The starting design was a 63-residue minibinder that laid two helices against an SRPBCC family protein from Actinomycetes.

Target sequence: MGDVHAESTVRIERPADEVIAVLRNISEQSQWWPGQYRSEPLETDDQGRVIRALIGNDVKVARDDFEVAYTHGPGTTGYTWELAAPSRVQRTQSGAWTVRPDGDEACEVTLAITIDSSLPLPGFLLRKALRDTVGGATNGLRARCEG

Starting design: SRESSRRRAEKALAEIEKFSRSVEEFAEKYAGKIPEEIYDKYLDVQLKPLSPLLEIYLEAKEQ

Backbone model:
Amino acid sequence: MGDVHAESTVRIERPADEVIAVLRNISEQSQWWPGQYRSEPLETDDQGRVIRALIGNDVKVARDDFEVAYTHGPGTTGYTWELAAPSRVQRTQSGAWTVRPDGDEACEVTLAITIDSSLPLPGFLLRKALRDTVGGATNGLRARCEG
Amino acid sequence: SRESSRRRAEKALAEIEKFSRSVEEFAEKYAGKIPEEIYDKYLDVQLKPLSPLLEIYLEAKEQ
């Protein structure tokens, strides 16, 4: 099974610094990321930003608990992560939140995720599941920020 | 036993592959031919039987 990739972009009618603050609050991520039942910080850096976390996601075909390591970008630009060790259903995962300010009152936000899954499923099904996950997460983020 | 667990995993995998081919056939037949919302919902329904098969497969591998 090869890698599968999905991206989603949403416009959020809030300043970029408000949006990045929501994104950095990993402990509350499960409150707005559809299907996520666990988002537990494991380690923070000297600035209080989460650099490792335990994540639990329920995607339609499986539930998975996995650890990720975050790399934070400067200012409001976003962050990336990688899977810290293979999980039950993923050999690798990398992802990124990218925040692009659109004036002082809005921004465009992109979630991109790439997964090498160990599930014995065809790529088109894995891609659909990932597209649904990524789209749900960006919509959930927008709702969280704007609500 | 480990040997029994491997046999269960192999059986589950065979059923997963059979279901996956059925879903691929649906996708080939209807992708772009029916409204996208209906296609996506039908595909979601077709995915549901794979969840318990995948769980059987994963549990057998963990023994």
């Amino acid at each position: 099974m090869g890698d599968v990739h999905a991206e989603s972009t949403v416009r959020i009618e809030r300043p970029a610094d408000e949006v990045i603050a929501v994104l950095r609050n990993i402990s509350e991520q499960s409150q707005w990321w559809p299907g996520q039942y666990r988002s537990e910080p494991l380690e923070t850096d000297d600035q209080g930003r989460v650099i490792r976390a335990l994540i639990g996601n329920d995607v339609k075909v499986a539930r998975d608990d996995f650890e990720v390591a975050y790399t934070h970008g400067p200012g409001t630009t976003g962050y990336t992560w990688e899977l810290a060790a293979p999980s039950r259903v993923q050999r690798t995962q990398s992802g990124a939140w990218t925040v692009r300010p659109d004036g002082d009152e809005a921004c465009e936000v992109t979630l991109a995720i790439t997964i090498d899954s160990s599930l014995p499923l065809p790529g088109f099904l894995l891609r659909k599941a990932l597209r649904d996950t990524v789209g749900g997460a960006t919509n959930g983020l927008r709702a969280r920020c704007e609500g | 036993s480990r040997e029994s667990s491997r046999r269960r995993a192999e059986k589950a995998l065979a059923e997963i592959e059979k279901f996956s081919r059925s879903v691929e056939e649906f996708a080939e037949k209807y992708a772009g031919k029916i409204p996208e919302e209906i296609y996506d919902k039908y595909l979601d329904v077709q995915l549901k039987p794979l969840s318990p098969l995948l769980e059987i497969y994963l549990e057998a591998k963990e023994q």

Helix 1 ran along the target's loop prolines P120 and P122 and reached F124 and L125 in the adjoining target helix. Helix 2 set a row of leucines against target V61, L119, L121 and L125, flanked by acidic residues that formed salt bridges with target K60, K128 and R88. All structures and outcomes here came from computation, with no experimental measurement.

Step 1 made the replacements L13Q+L58F in the starting design, which served as the running best. L13 had rested on target P120, and L58 on target R88 and L119. The pair was predicted to weaken binding greatly. Both new residues kept those partners, but three other binder positions lost contacts. A polar amide beside proline, a bulky ring, or both may have shifted the fit.

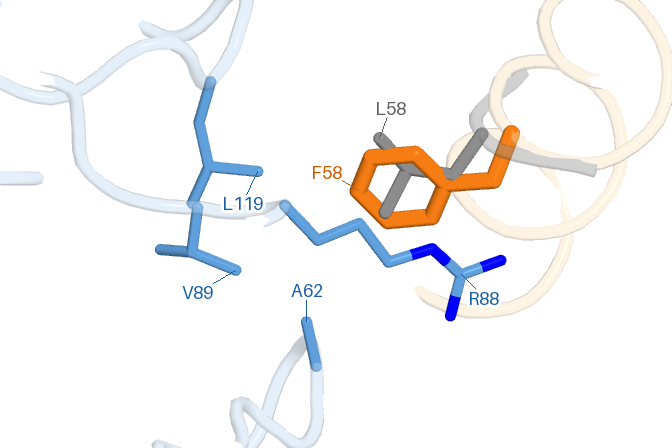
L58F is shown with the old side chain in gray, the new one in orange, and target A62, R88, V89 and L119 in blue. The close-ups each come from a single predicted structure, whose polar contacts are dashed; the description keeps to bonds found in a majority of the models.

Step 2, V23W+L58F, combined the same phenylalanine with a replacement in helix 1, where V23 had touched target F124 and L125. Predicted binding was far weaker, and the binder could not be placed reliably. Two enlarged side chains probably overfilled the interface, though their shares could not be separated.

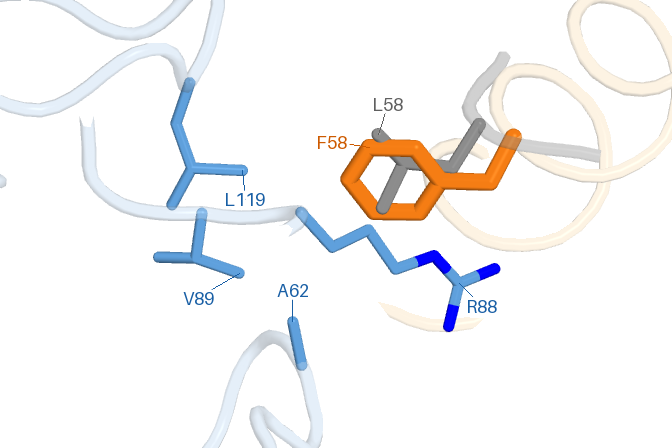
L58F is shown beside target A62, R88, V89 and L119.

In step 3, L13F+S51M altered the residues lying against target P120 and V61, respectively. This was predicted to weaken binding. F13 still met the proline, M51 only grazed target K60 and V61, and binder L47 lost target K128. The extra bulk apparently bought no useful packing.

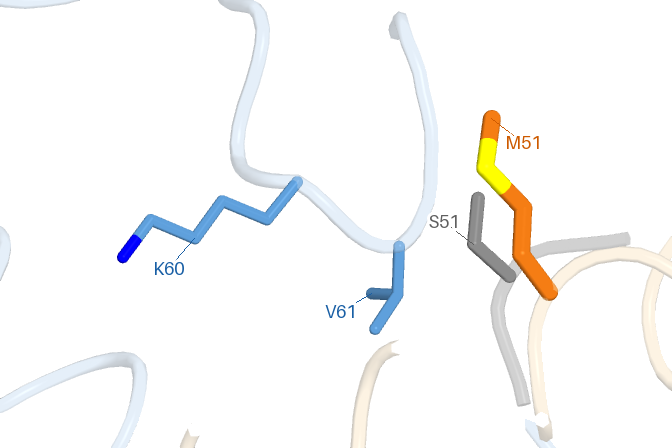
S51M is shown near target K60 and V61.

Step 4 tried L43F+E62D in helix 2, where L43 had leaned on target K128 and E62 had both packed and paired with target R88. Predicted binding hardly changed. F43 added target F124 and L125, while D62 kept only the salt bridge. The bridge to target K128 passed from binder D44 to D40, and some packing elsewhere disappeared, so gains and losses may have cancelled.

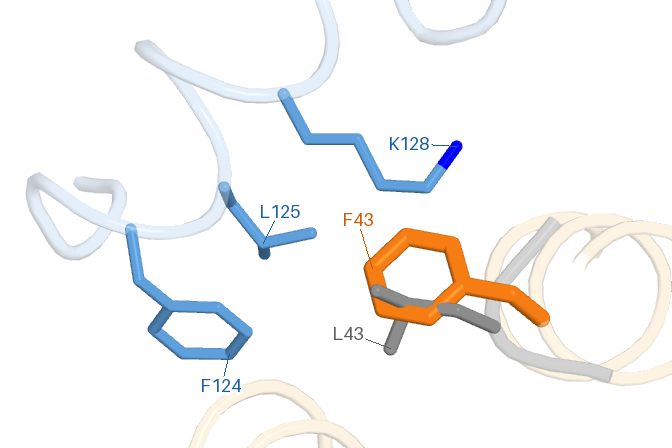
L43F is shown with target F124, L125 and K128.

Step 5, S20P, replaced a helix 1 serine that sat against target P122. It was predicted to weaken binding severely, and no dependable pose emerged. Proline lacks the backbone NH needed for helical hydrogen bonding and probably distorted the helix.

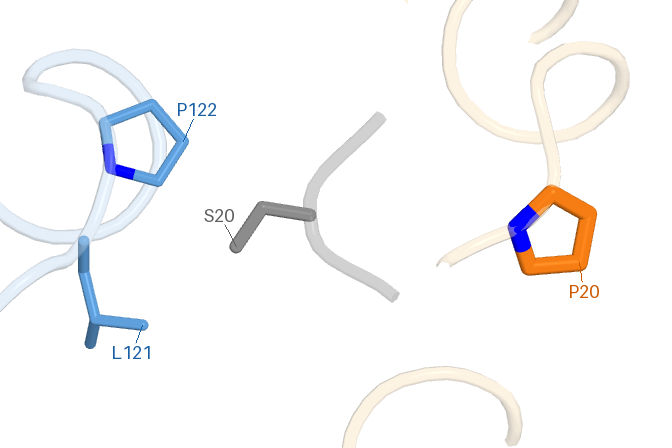
S20P is laid onto the earlier design's pose, beside target L121 and P122.

Step 6, S20N+A27K, changed that serine again, along with an alanine touching target F124. The pair was predicted to strengthen binding and became the running best. N20 hydrogen-bonded to the backbone of target P120 and packed against target L121 and P122, while K27 stayed on the phenylalanine. An amide can satisfy an exposed loop carbonyl, a plausible source of the gain, but neither replacement was tested alone.

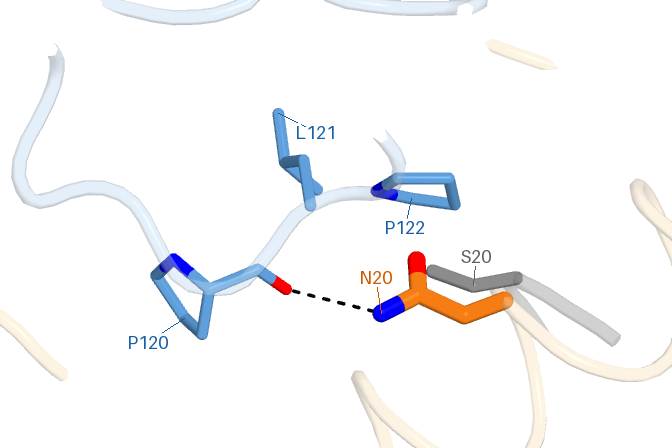
S20N is shown against target P120, L121 and P122.

Step 7 added F19I, at a helix 1 position without steady target contact. Binding was predicted to strengthen, and the replacement was carried forward. I19 made no steady contact either, although binder L47 now reached target V61. The helices may have settled differently, but the contacts offered no direct explanation.

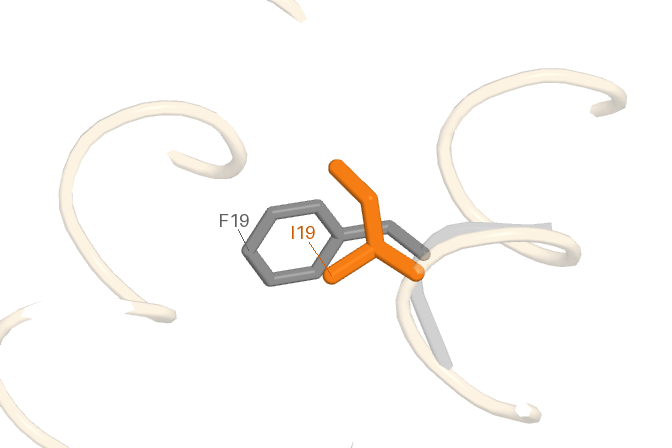
F19I is shown with no target residue near enough to draw.

In step 8, K41R exchanged a helix 2 lysine that had no lasting partner on the target. Predicted binding stayed about level, and the running best stood. R41 also remained unengaged. Binder D40 gained a salt bridge to target K128 but approached the like charge of target D132, perhaps offsetting the benefit.

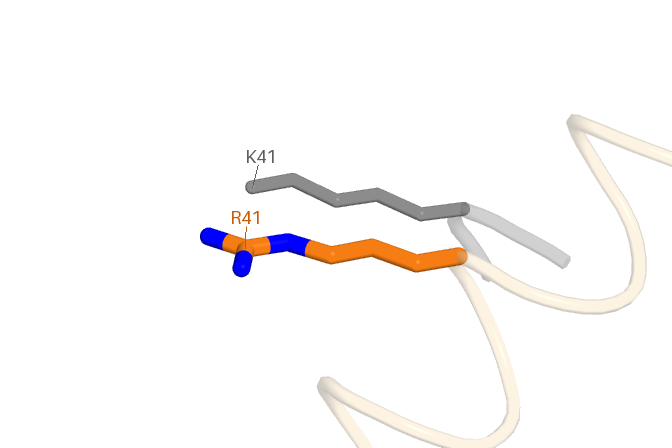
K41R is shown without any nearby target residue.

Step 9, S51A, removed the hydroxyl from a serine resting on target V61. It was predicted to leave binding essentially unchanged. Alanine kept the same contact, suggesting that the hydroxyl contributed little.

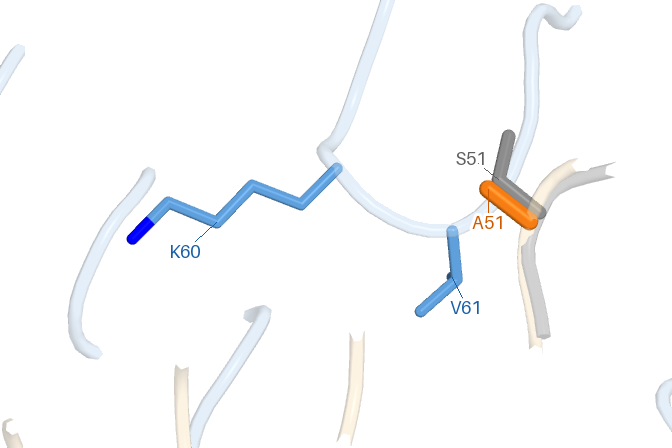
S51A is shown beside target K60 and V61.

Step 10 made E28D+Y57R. E28 in helix 1 had no steady contact, whereas Y57 in helix 2 lay against target P120. Much weaker binding was predicted. D28 stayed off the target, R57 only brushed the proline, and binder L47 lost target V61 as L58 gained target V89. Aromatic rings pack well on proline, so losing that cover was a plausible cause, although aspartate's poor helix propensity could have contributed.

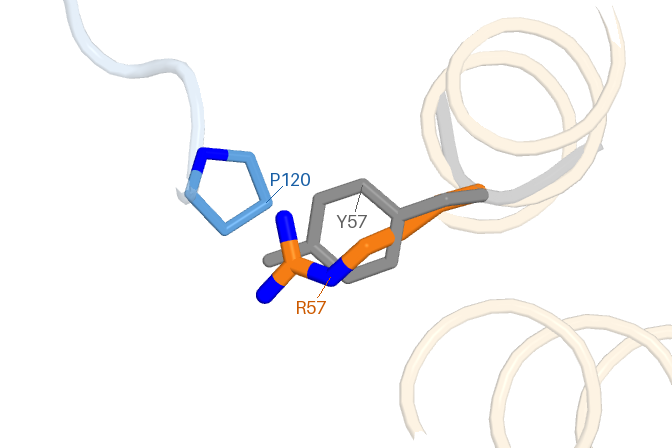
Y57R is shown next to target P120.

Step 11, L43E, replaced a leucine that by then touched target L125 and K128. This was predicted to weaken binding sharply. E43 lay against target F124, L125 and K128 but formed no salt bridge. The likely cost was pressing a carboxylate against nonpolar side chains without compensating for its lost water.

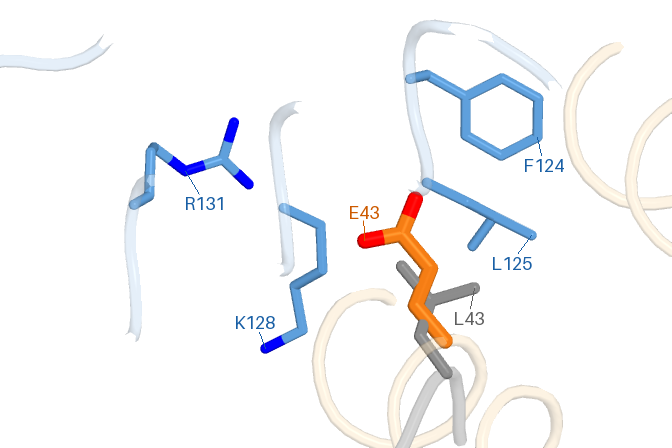
L43E is shown among target F124, L125, K128 and R131.

One helical turn along, step 12 applied L47D to a leucine in contact with target V61. Predicted binding weakened greatly, and the complex had no trustworthy arrangement. Short, charged aspartate presumably suited neither the hydrophobic surface nor the helix.

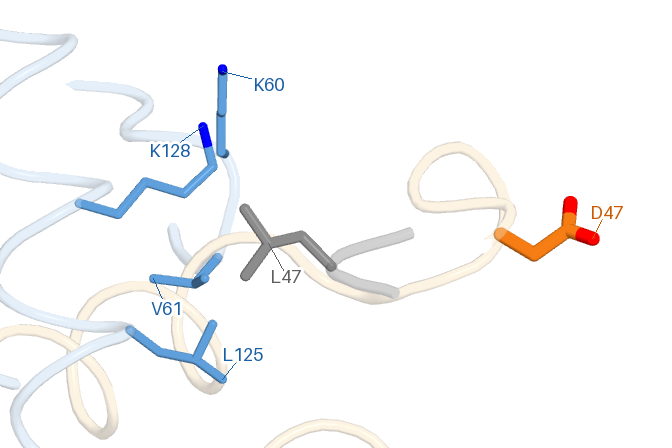
L47D is overlaid on the earlier design's pose, with target K60, V61, L125 and K128.

Step 13, A31V+Y57R, changed a binder loop alanine lacking steady contact and the tyrosine on target P120. The combination was predicted to weaken binding. Neither new residue held on to the target. Two losses sharing Y57R pointed toward the arginine without isolating it.

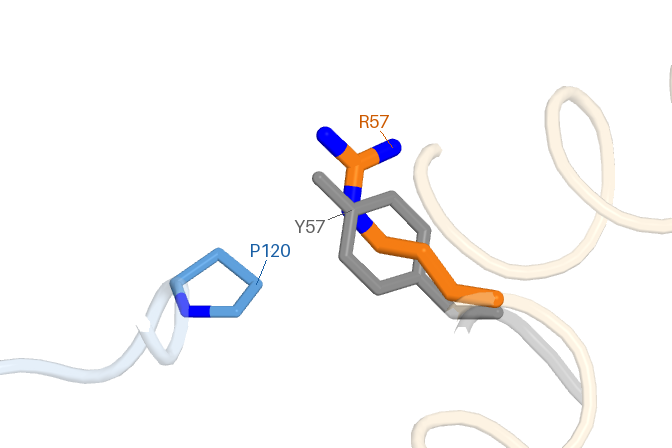
Y57R is shown with target P120.

Step 14 introduced I38E in helix 2, where the isoleucine had made no consistent target contact. Binding was predicted to remain much the same. E38 made none either, which probably explained why an acid was tolerated here, unlike at positions 43 and 47.

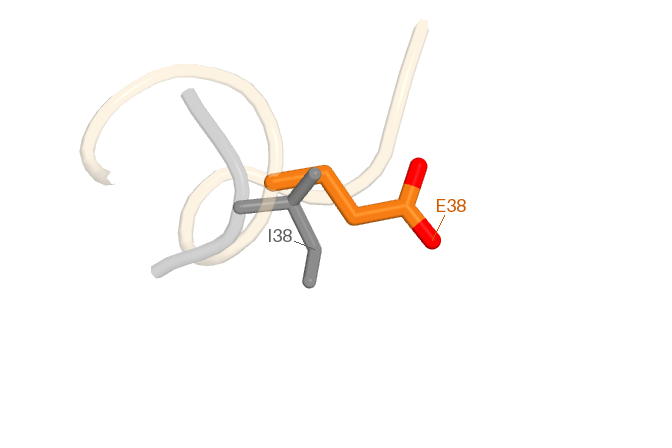
I38E is shown with no target residue within drawing range.

In step 15, L50Q replaced the helix 2 leucine seated on target L121. The prediction was far weaker binding, with no credible placement of the binder. Even an uncharged polar group of similar size seemed unable to stand in for this leucine-to-leucine contact.

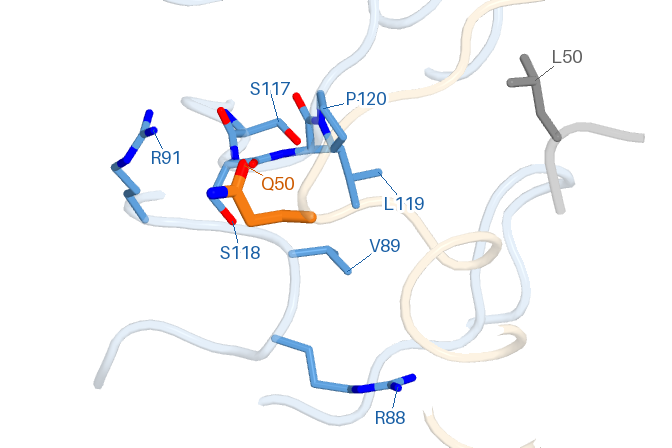
L50Q is superimposed on the earlier design's pose, near target residues including R88, V89, L119 and P120.

Step 16 tested S51E+E59Q in helix 2, where S51 had met target V61 and E59 had only skimmed target R88. Little change in binding was predicted. E51 left the valine and sat near the like charge of target D58, while Q59 remained marginal. Both positions appeared peripheral enough to absorb the changes.

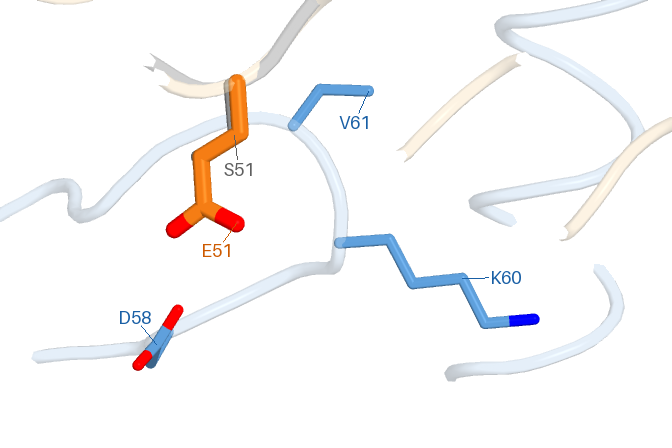
S51E is shown near target D58, K60 and V61.

Step 17, V23A+Y57M, changed the valine against target F124 and L125 and the tyrosine against target P120. Predicted binding was about equal to that of the running best, which was retained. Both new residues kept their partners, and binder D40 engaged target K128, while E24, L43 and L47 each lost some packing. Methionine may have supplied the nonpolar cover for the proline that arginine had not.

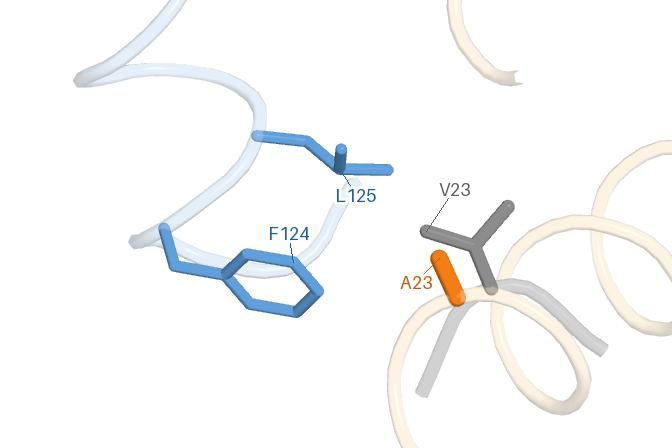
V23A is shown beside target F124 and L125.

Step 18, V23A+L47M, shortened the same valine and replaced the leucine touching target V61. This pair was predicted to strengthen binding and became the running best. A23 kept only target L125, and M47 lay against target L125 and K128. Flexible methionine may have fitted the target helix better, perhaps using room left by alanine, but L47M was never tried alone.

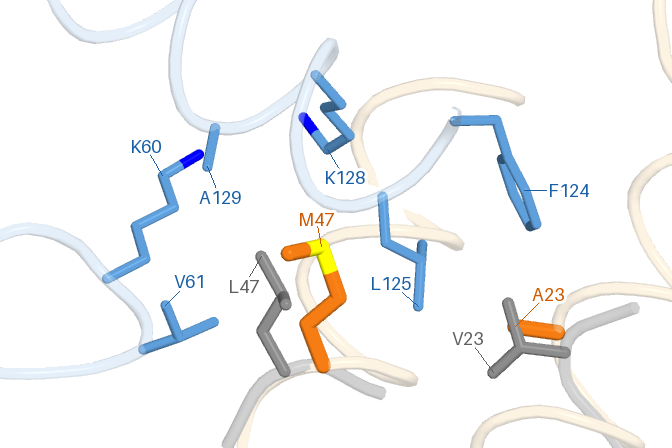
V23A+L47M is shown with target K60, V61, F124, L125, K128 and A129.

The best design overall carried F19I+S20N+V23A+A27K+L47M and was predicted to bind far more strongly than the start, in a confidently modelled complex.

Final design: SRESSRRRAEKALAEIEKINRSAEEFKEKYAGKIPEEIYDKYLDVQMKPLSPLLEIYLEAKEQ

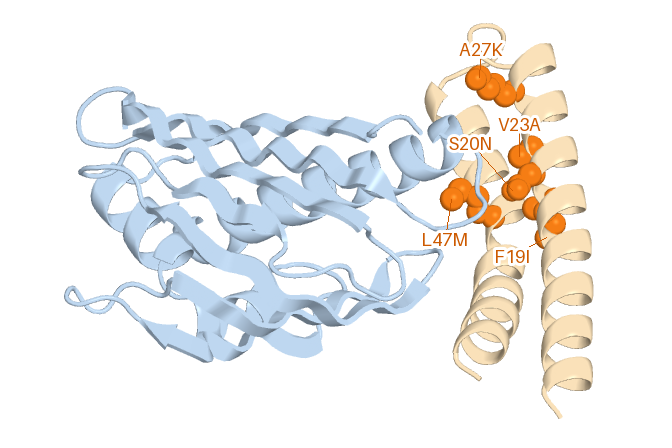
The whole final complex is shown with the target in pale blue, the binder in pale orange, and side chains that differ from the start as orange spheres.

Against this target, the predictions favored a nonpolar binder face covering target V61 and the stretch from L119 to L125. Binder L43, M47, L50, L54 and L58 formed its spine, while L13, I16 and Y57 surrounded target P120, with methionine a tolerated alternative at 57. The favored pairs were an asparagine at binder position 20, bonded to the target backbone, with lysine at 27, and a small residue at 23 with methionine at 47. Isoleucine was preferred to phenylalanine at 19, outside the contact surface. At the edges, binder D40, D44, E55 and E62 supplied acidic partners for the target's K60, K128 and R88, and binder positions 38, 41, 51 and 59 allowed some variation. The predictions argued against acids at 43 or 47, glutamine at 50 and proline at 20. On the evidence of paired replacements only, they also disfavored arginine at 57, glutamine at 13, and large aromatic rings at 13, 23 or 58.